A binder for this site on a Pseudomonas DUF3630 family protein has to cover greasy and polar groups at once. Across the target's strands and loops, exposed leucines and tyrosines lie among acids, amides and an arginine, and burying any of those polar groups costs energy unless it finds a new partner.

The target sequence: MVRIEVSEEADWTLFEDVARVLEQGLGGCWKERLNGQDQRYWNLLVDEHTLTLHLEHYLGISVDIPDGADDIARRVCALLKQPLCG

The starting design, a helical minibinder of 63 residues: NHLYLNHLGMTKSRVIEKFGDSKEVEEIFEYLSRKVEEGEDPEKAFFEAMDDLYEFIEENFLQ

In silico complex, binder last:
Amino acid sequence: MVRIEVSEEADWTLFEDVARVLEQGLGGCWKERLNGQDQRYWNLLVDEHTLTLHLEHYLGISVDIPDGADDIARRVCALLKQPLCG
Amino acid sequence: NHLYLNHLGMTKSRVIEKFGDSKEVEEIFEYLSRKVEEGEDPEKAFFEAMDDLYEFIEENFLQ
Repeated sequence: MVRIEVSEEADWTLFEDVARVLEQGLGGCWKERLNGQDQRYWNLLVDEHTLTLHLEHYLGISVDIPDGADDIARRVCALLKQPLCG
Repeated sequence: NHLYLNHLGMTKSRVIEKFGDSKEVEEIFEYLSRKVEEGEDPEKAFFEAMDDLYEFIEENFLQ
């Protein structure tokens, strides 16, 4: 599992912007959008891999990418202009 | 409830990364997992578990 930290803040507007950038940039399909009062967990299917975009009140915003999807992780970092992390 | 247990596992990893691992953290996530597994409505049980987690975080890490 590779995690890309997007923000320490649970910014709802940023979350929606990131969701749009990922969908448009990776060409994926949202398979699930779980929405709570203080959380969001949206699963994007890209090829054979499922990415999870998280928003949690105390944890901020991040993207979890399964192991073996290094190309997708690199593309996500480029789209979000974030450094690679691991 | 496989989906919800998967989200809970990812959240556990993030909690450990931010606040550190401990016996108390491992115990709370065992409790949360059972709550999700035993819930008649998995989605409702999951969000109730998340409420319990946030209370735990507030009490133990946010002074």

Nothing here is measured; every structure and outcome is a prediction. Each mutant is built on, and compared with, the best design so far, called the parent sequence. Mutations always refer to the binder.

Problem: His7, on the binder's first helix, rests against target Tyr41. True or false: H7G weakens binding?

Solution: True, predicted binding is weaker, and the parent sequence stays. Glycine hardly reaches target Tyr41, so the likely costs are lost surface contact and a floppier helix.

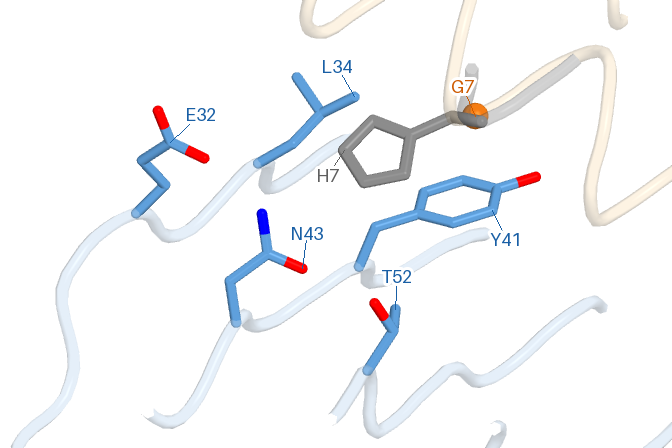
H7G near target Leu34, Tyr41 and Asn43, with the old side chain gray, the new one orange and target residues blue. Each close-up shows one of several predicted models, with close polar atoms joined by dashes; some don't hold up in repeat predictions, and the text doesn't count them.

Problem: Binder Phe47, on the third helix, covers target Leu34, Asn35, Gly36 and Gln39. Does F47S give better affinity than the parent sequence?

Solution: No, predicted affinity is poorer, and the mutation is dropped. Serine makes no lasting contact, and binder Glu43 and Phe46 come away from target Leu34. It seems too short to offer anything in the ring's place.

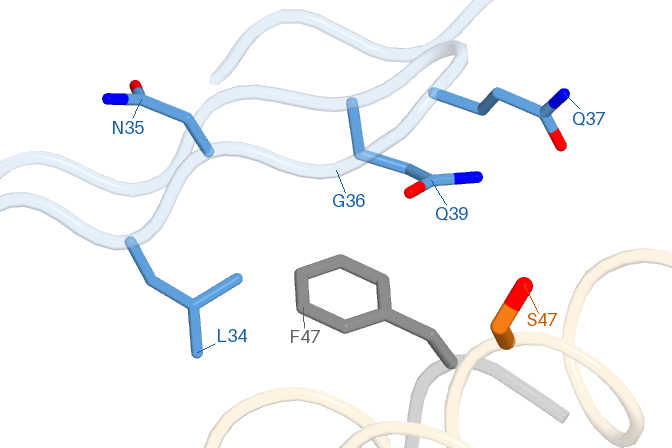
F47S beside target Leu34, Asn35, Gly36 and Gln39.

Problem: Binder Lys18, on the first helix, hydrogen-bonds to the backbone of target Tyr58. What's the verdict on K18M?

Solution: Unfavourable, with far weaker predicted binding, so lysine stays. The mutant cannot be placed reliably on the target. Methionine has similar reach but no side-chain donor, which suggests that the charged tip matters.

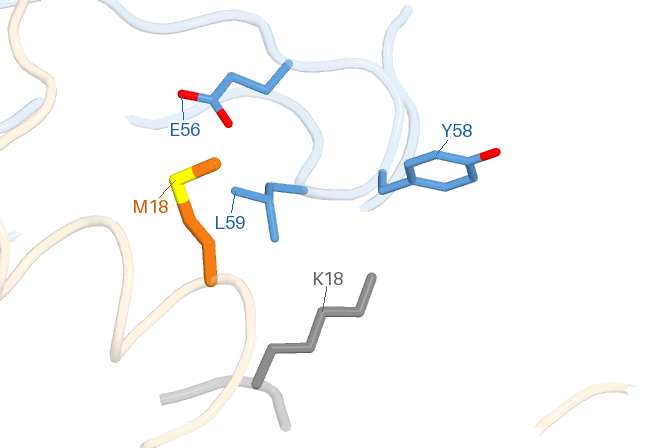
K18M overlaid on the parent sequence's pose, near target Glu56, Tyr58 and Leu59.

Problem: Binder Arg14, on the first helix, lies against target Leu59 and the like-charged Arg3, and hydrogen-bonds to target Ser62 and the backbone of Leu59 and Gly60. Any binding penalty from R14Q?

Solution: Yes, a large predicted penalty, and arginine is retained. No dependable bound arrangement emerges. Arginine's reach and hydrogen bonds probably outweigh any repulsion from target Arg3.

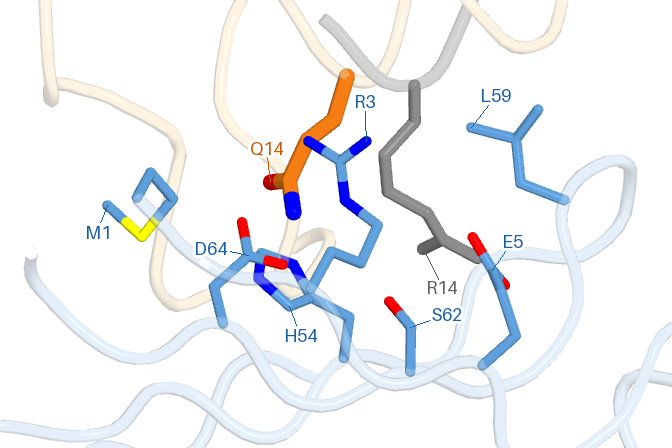
R14Q overlaid on the parent sequence's pose, near target Arg3, Leu59 and Ser62.

Problem: Binder Leu62, in a loop near the chain's end, touches target Tyr58. Would L62I be preferred over the parent sequence?

Solution: No, the two are expected to bind about equally, so leucine stays. Isoleucine meets the same ring, which apparently accepts either branching pattern.

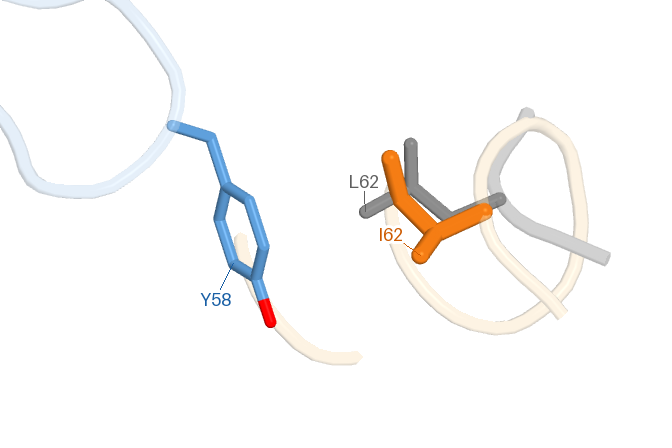
L62I next to target Tyr58.

Problem: H7R replaces the histidine lying on target Tyr41 with a long cation. True or false: this makes a weaker binder?

Solution: False; modelled binding barely shifts, and the parent sequence stands. Arginine forms a salt bridge with target Glu32 and touches target Leu34 and Tyr41. However, binder Leu3 loses target Glu32 and binder Met10 loses target Thr52, perhaps cancelling the gain.

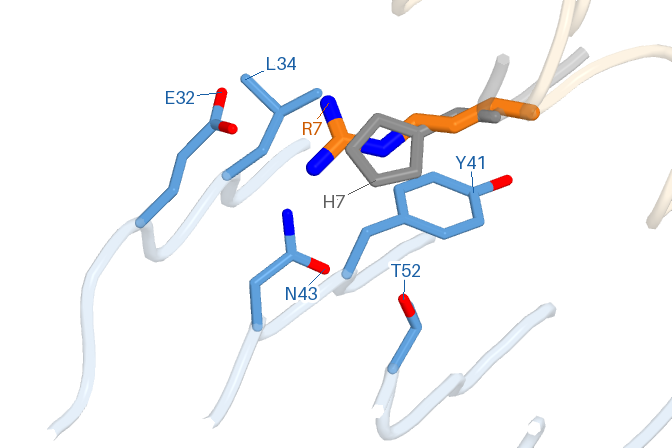
H7R among target Glu32, Leu34 and Tyr41.

Problem: H7Y swaps the same histidine, on target Tyr41, for a larger ring. Does it improve affinity?

Solution: Yes, predicted affinity is better, and H7Y enters the parent sequence. Tyrosine spans target Leu34 and Tyr41 and hydrogen-bonds to target Asn43, while binder Thr11 gains a hydrogen bond to target Tyr41. A greasy ring with a polar tip seems well matched to this mixed patch.

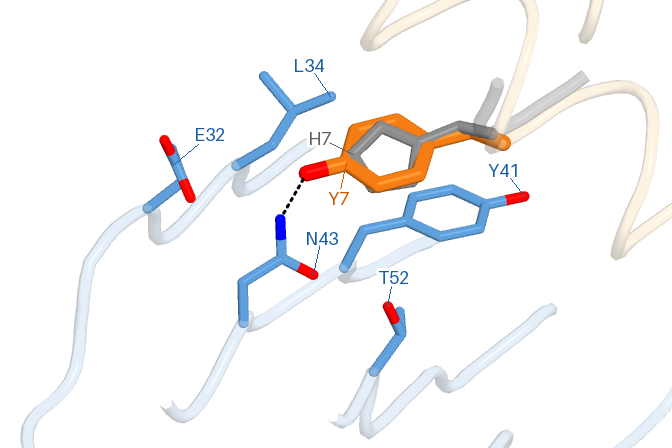
H7Y among target Leu34, Tyr41 and Asn43.

Problem: Binder Tyr4, early in the first helix, leans on target Leu34. What's the verdict on Y4W?

Solution: Unfavourable: computed binding weakens, and tyrosine stays. Tryptophan touches the same leucine, so the contacts don't explain the loss.

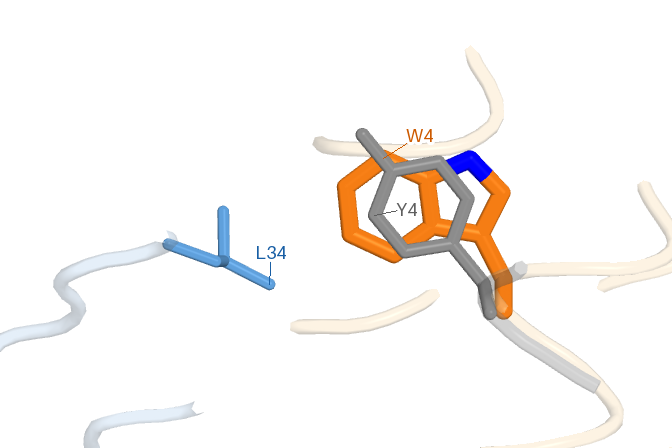
Y4W beside target Leu34.

Problem: Binder Phe47 now covers target Leu34, Gly36 and Gln39. Any binding penalty from F47N?

Solution: None; it's a predicted bonus, and F47N is carried forward. Asparagine hydrogen-bonds to target Gln39, and binder Met10, Phe19 and Met50 gain contact with target His54, Leu59 and Glu56, respectively. The amide may reach a partner that serine could not, although serine was tried before H7Y was present.

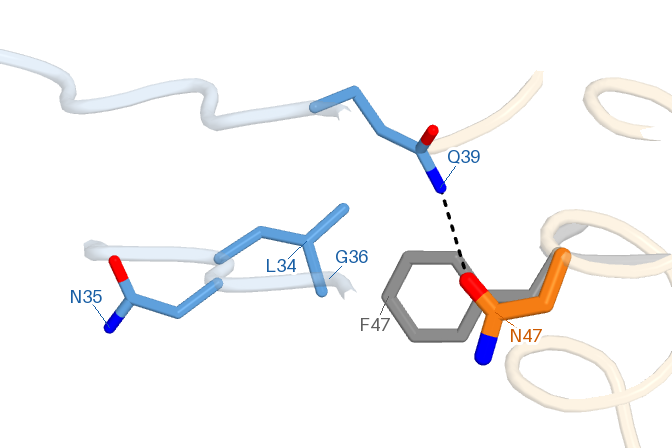
F47N near target Leu34, Gly36 and Gln39.

Problem: Binder Arg14 now pairs with target Glu5 and holds target Leu59. Binder Tyr54, on the third helix, touches target Asp38, His57 and Tyr58 and hydrogen-bonds to target Gln39 and loop backbone. Binder Leu62 also meets target Tyr58. Would R14Y/Y54M/L62A be preferred?

Solution: No, the parent sequence is predicted to bind far better and is kept. Binder Tyr14 makes extensive contacts but no salt bridge, Met54 and Ala62 touch only target Tyr58, and binder Lys18 shifts its backbone bond from target Tyr58 to Leu59. Lost polar anchors are a plausible cause, but no single mutation can be blamed.

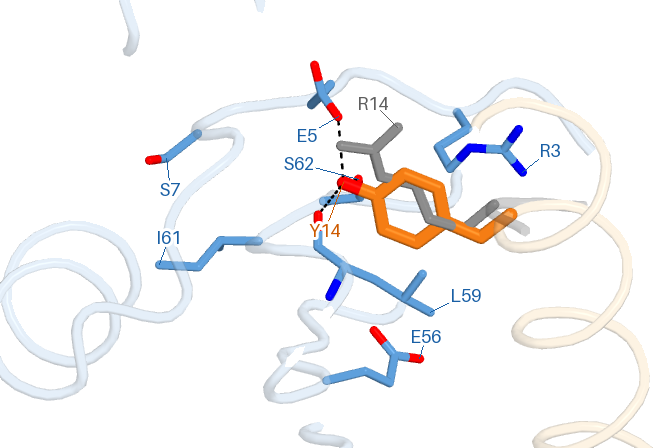
R14Y among target Arg3, Glu5, Leu59 and Ser62.

Problem: On the binder's first helix, His2 has no lasting target contact, Ser13 grazes target Arg3, and Glu17 pairs with that arginine while sitting near the like-charged target Glu5. True or false: H2F/S13E/E17S weakens binding?

Solution: False, predicted binding strengthens, and this becomes the parent sequence. Binder Phe2 and Glu13 add little direct contact, but Ser17 hydrogen-bonds to target Glu5, and binder Arg14 and Lys18 gain salt bridges to target Glu8. Relief of repulsion between acids could explain the gain, though no mutation is tested alone.

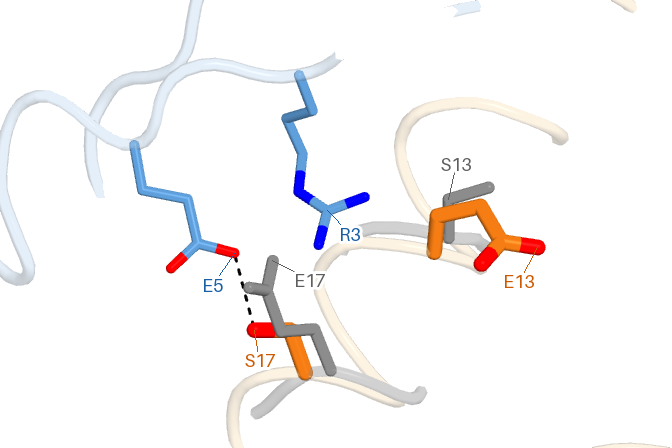
S13E/E17S near target Arg3 and Glu5.

Problem: Binder Arg14 pairs with target Glu5 and Glu8, its neighbour Val15 touches target Leu59, and binder Phe46, on the third helix, covers target Leu34 and Tyr41. Does R14Q/V15E/F46M give better affinity?

Solution: No, expected affinity is far poorer, and the mutant is discarded. Its position on the target is uncertain. R14Q was already damaging alone in an earlier parent sequence, and an acid beside target Leu59 may add to the cost.

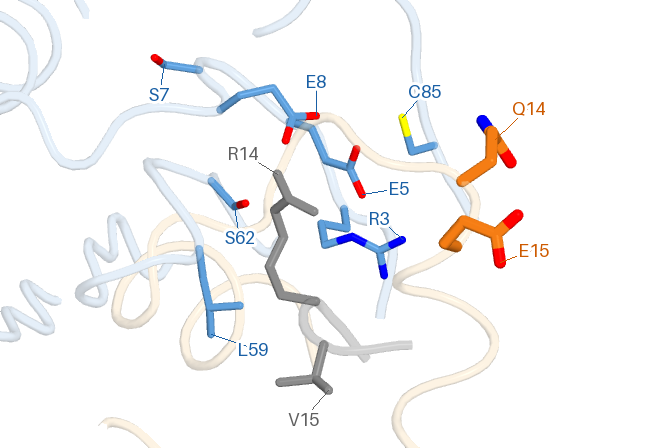
R14Q/V15E overlaid on the parent sequence's pose, near target Glu5, Glu8 and Leu59.

Problem: On the first helix, binder Met10 lies across target Thr52, His54 and Asp64, and binder Thr11 hydrogen-bonds to target Tyr41 and Glu56. Binder Glu27, on the second helix, makes no consistent contact. What's the verdict on M10L/T11V/E27R?

Solution: Unfavourable, with weaker modelled binding, so none is kept. Leucine preserves methionine's contacts and adds target Met1, while the new arginine stays unengaged. Valine touches threonine's partners without hydrogen-bonding to them, making the missing hydroxyl a reasonable but unproven suspect.

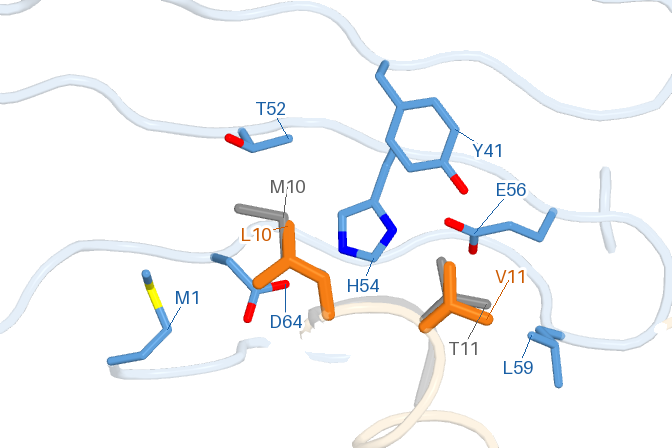
M10L/T11V near target Tyr41, Thr52, His54 and Glu56.

Problem: Binder Met10 sits on target Thr52, His54 and Asp64. On the third helix, binder Glu43 and Phe46 share target Leu34, with Phe46 also reaching target Tyr41. Any penalty from M10Y/E43I/F46T?

Solution: Yes, a heavy predicted penalty, and the parent sequence stands. No trustworthy complex emerges. Crowding at binder position 10 or the lost ring at 46 could contribute, but the effects cannot be separated.

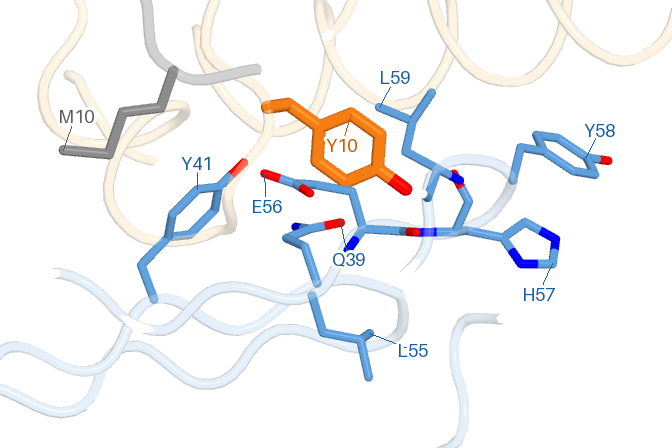
M10Y overlaid on the parent sequence's pose, with target Gln39, Tyr41, Glu56 and Leu59 drawn.

Problem: Binder Val15 rests on target Leu59. Would V15L be preferred for engaging the target?

Solution: No, the parent sequence is computed to bind far better, and valine stays. Though larger, leucine only brushes target Leu59. Binder Arg14 loses target Glu8 and approaches the like-charged target Arg3, while binder Ser17 loses target Glu5. The altered shape may unsettle this stretch of helix.

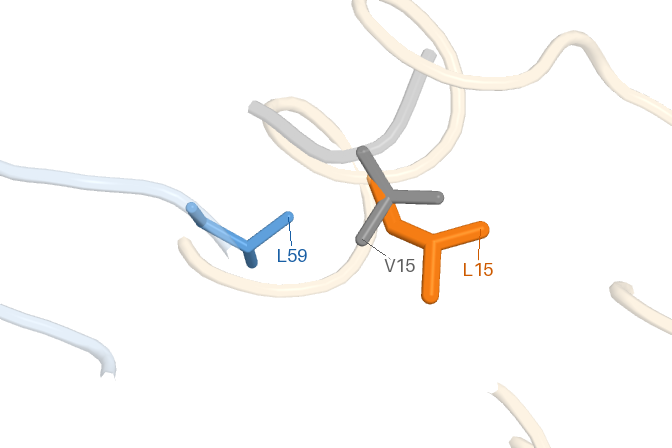
V15L beside target Leu59.

Problem: M10N offers a polar amide to target Thr52, His54 and Asp64, where methionine lies. True or false: it weakens binding?

Solution: True, predicted binding is much weaker, so methionine stays. Asparagine hydrogen-bonds to target His54 and Asp64 but leaves Thr52, and binder Arg14 and Ser17 lose their links to target Glu8 and Glu5, respectively. The new bonds probably fail to repay the loss of nonpolar packing and the cost of stripping water from an amide.

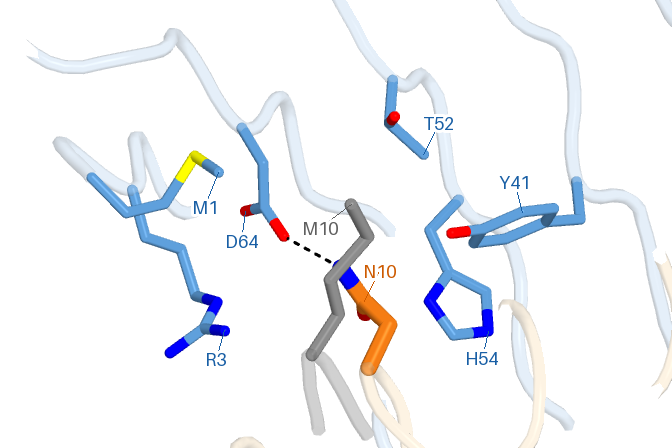
M10N among target Tyr41, Thr52, His54 and Asp64.

Problem: Binder Tyr7 covers target Leu34 and Tyr41 and hydrogen-bonds to target Asn43. Does Y7S give better affinity?

Solution: No, predicted affinity is far poorer, and tyrosine is retained. Serine keeps only target Tyr41, and the binder's salt bridges to target Glu8 disappear. Together with the glycine mutant, this suggests that the position needs bulk and reach.

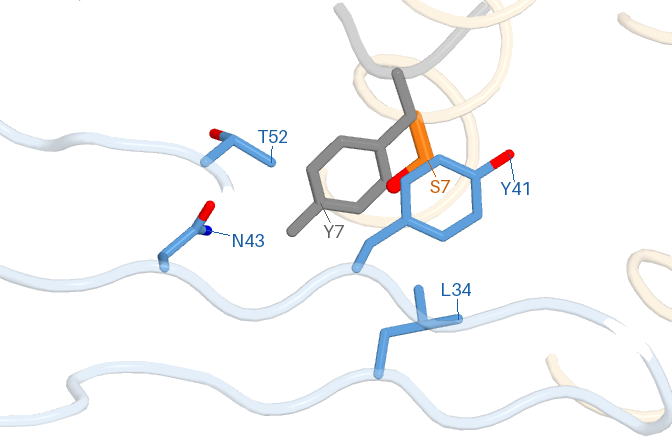
Y7S near target Leu34, Tyr41 and Asn43.

Problem: Binder Tyr54 touches target Asp38, His57 and Tyr58, and hydrogen-bonds to target Gln39 and the Asp38 backbone. What's the verdict on Y54T?

Solution: Unfavourable: modelled binding falls sharply, and the mutation is dropped. Threonine reaches only target Tyr58, and the salt bridges to target Glu8 again vanish. It is probably too short to bridge the target's loops as tyrosine does.

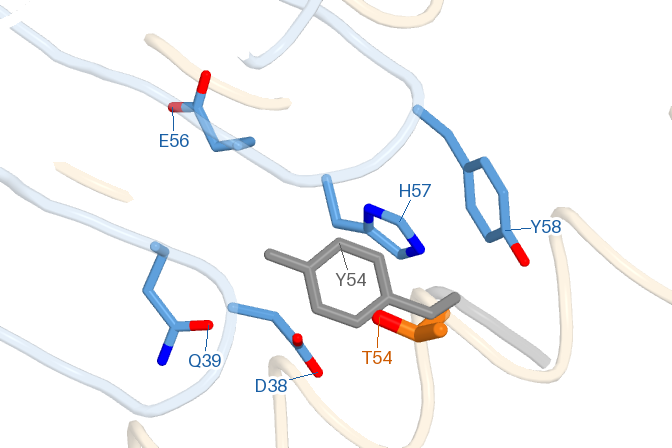
Y54T among target Asp38, Gln39, His57 and Tyr58.

The best design carries H2F/H7Y/S13E/E17S/F47N and is predicted to bind far better than the start, with a confidently modelled interface.

Its sequence: NFLYLNYLGMTKERVISKFGDSKEVEEIFEYLSRKVEEGEDPEKAFNEAMDDLYEFIEENFLQ

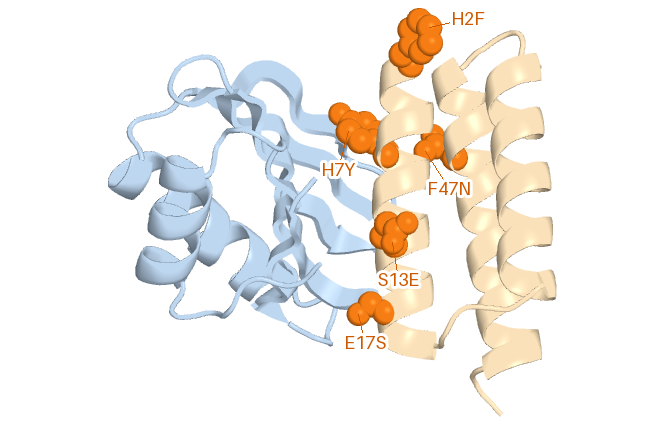
The final complex, with the target pale blue, the binder pale orange and the side chains that differ from the start as orange spheres.

The predictions favour a binder that grips with its first and third helices. On the first, they favour tyrosine at position 7 to cover target Leu34 and Tyr41 and reach Asn43, a flexible nonpolar methionine at 10, and compact valine at 15 against target Leu59. Long cations at binder positions 14 and 18 serve both the target's acids and its exposed backbone. Hydroxyls at binder positions 11 and 17 also look useful, although that evidence comes from combined mutations.

On the binder's third helix, the predictions favour asparagine at 47 for target Gln39 and tyrosine at 54 to span the target's loops. Binder Phe46 covers target Leu34 and Tyr41 but is never changed alone, and loop position 62 accepts leucine or isoleucine.

They argue against shrinking the binder's tyrosines at 7 and 54, neutralising 14 or 18, and adding bulk at 4 or 15. Trading packing for hydrogen bonds depends on location: asparagine improves predicted binding at position 47, but is one to avoid at position 10.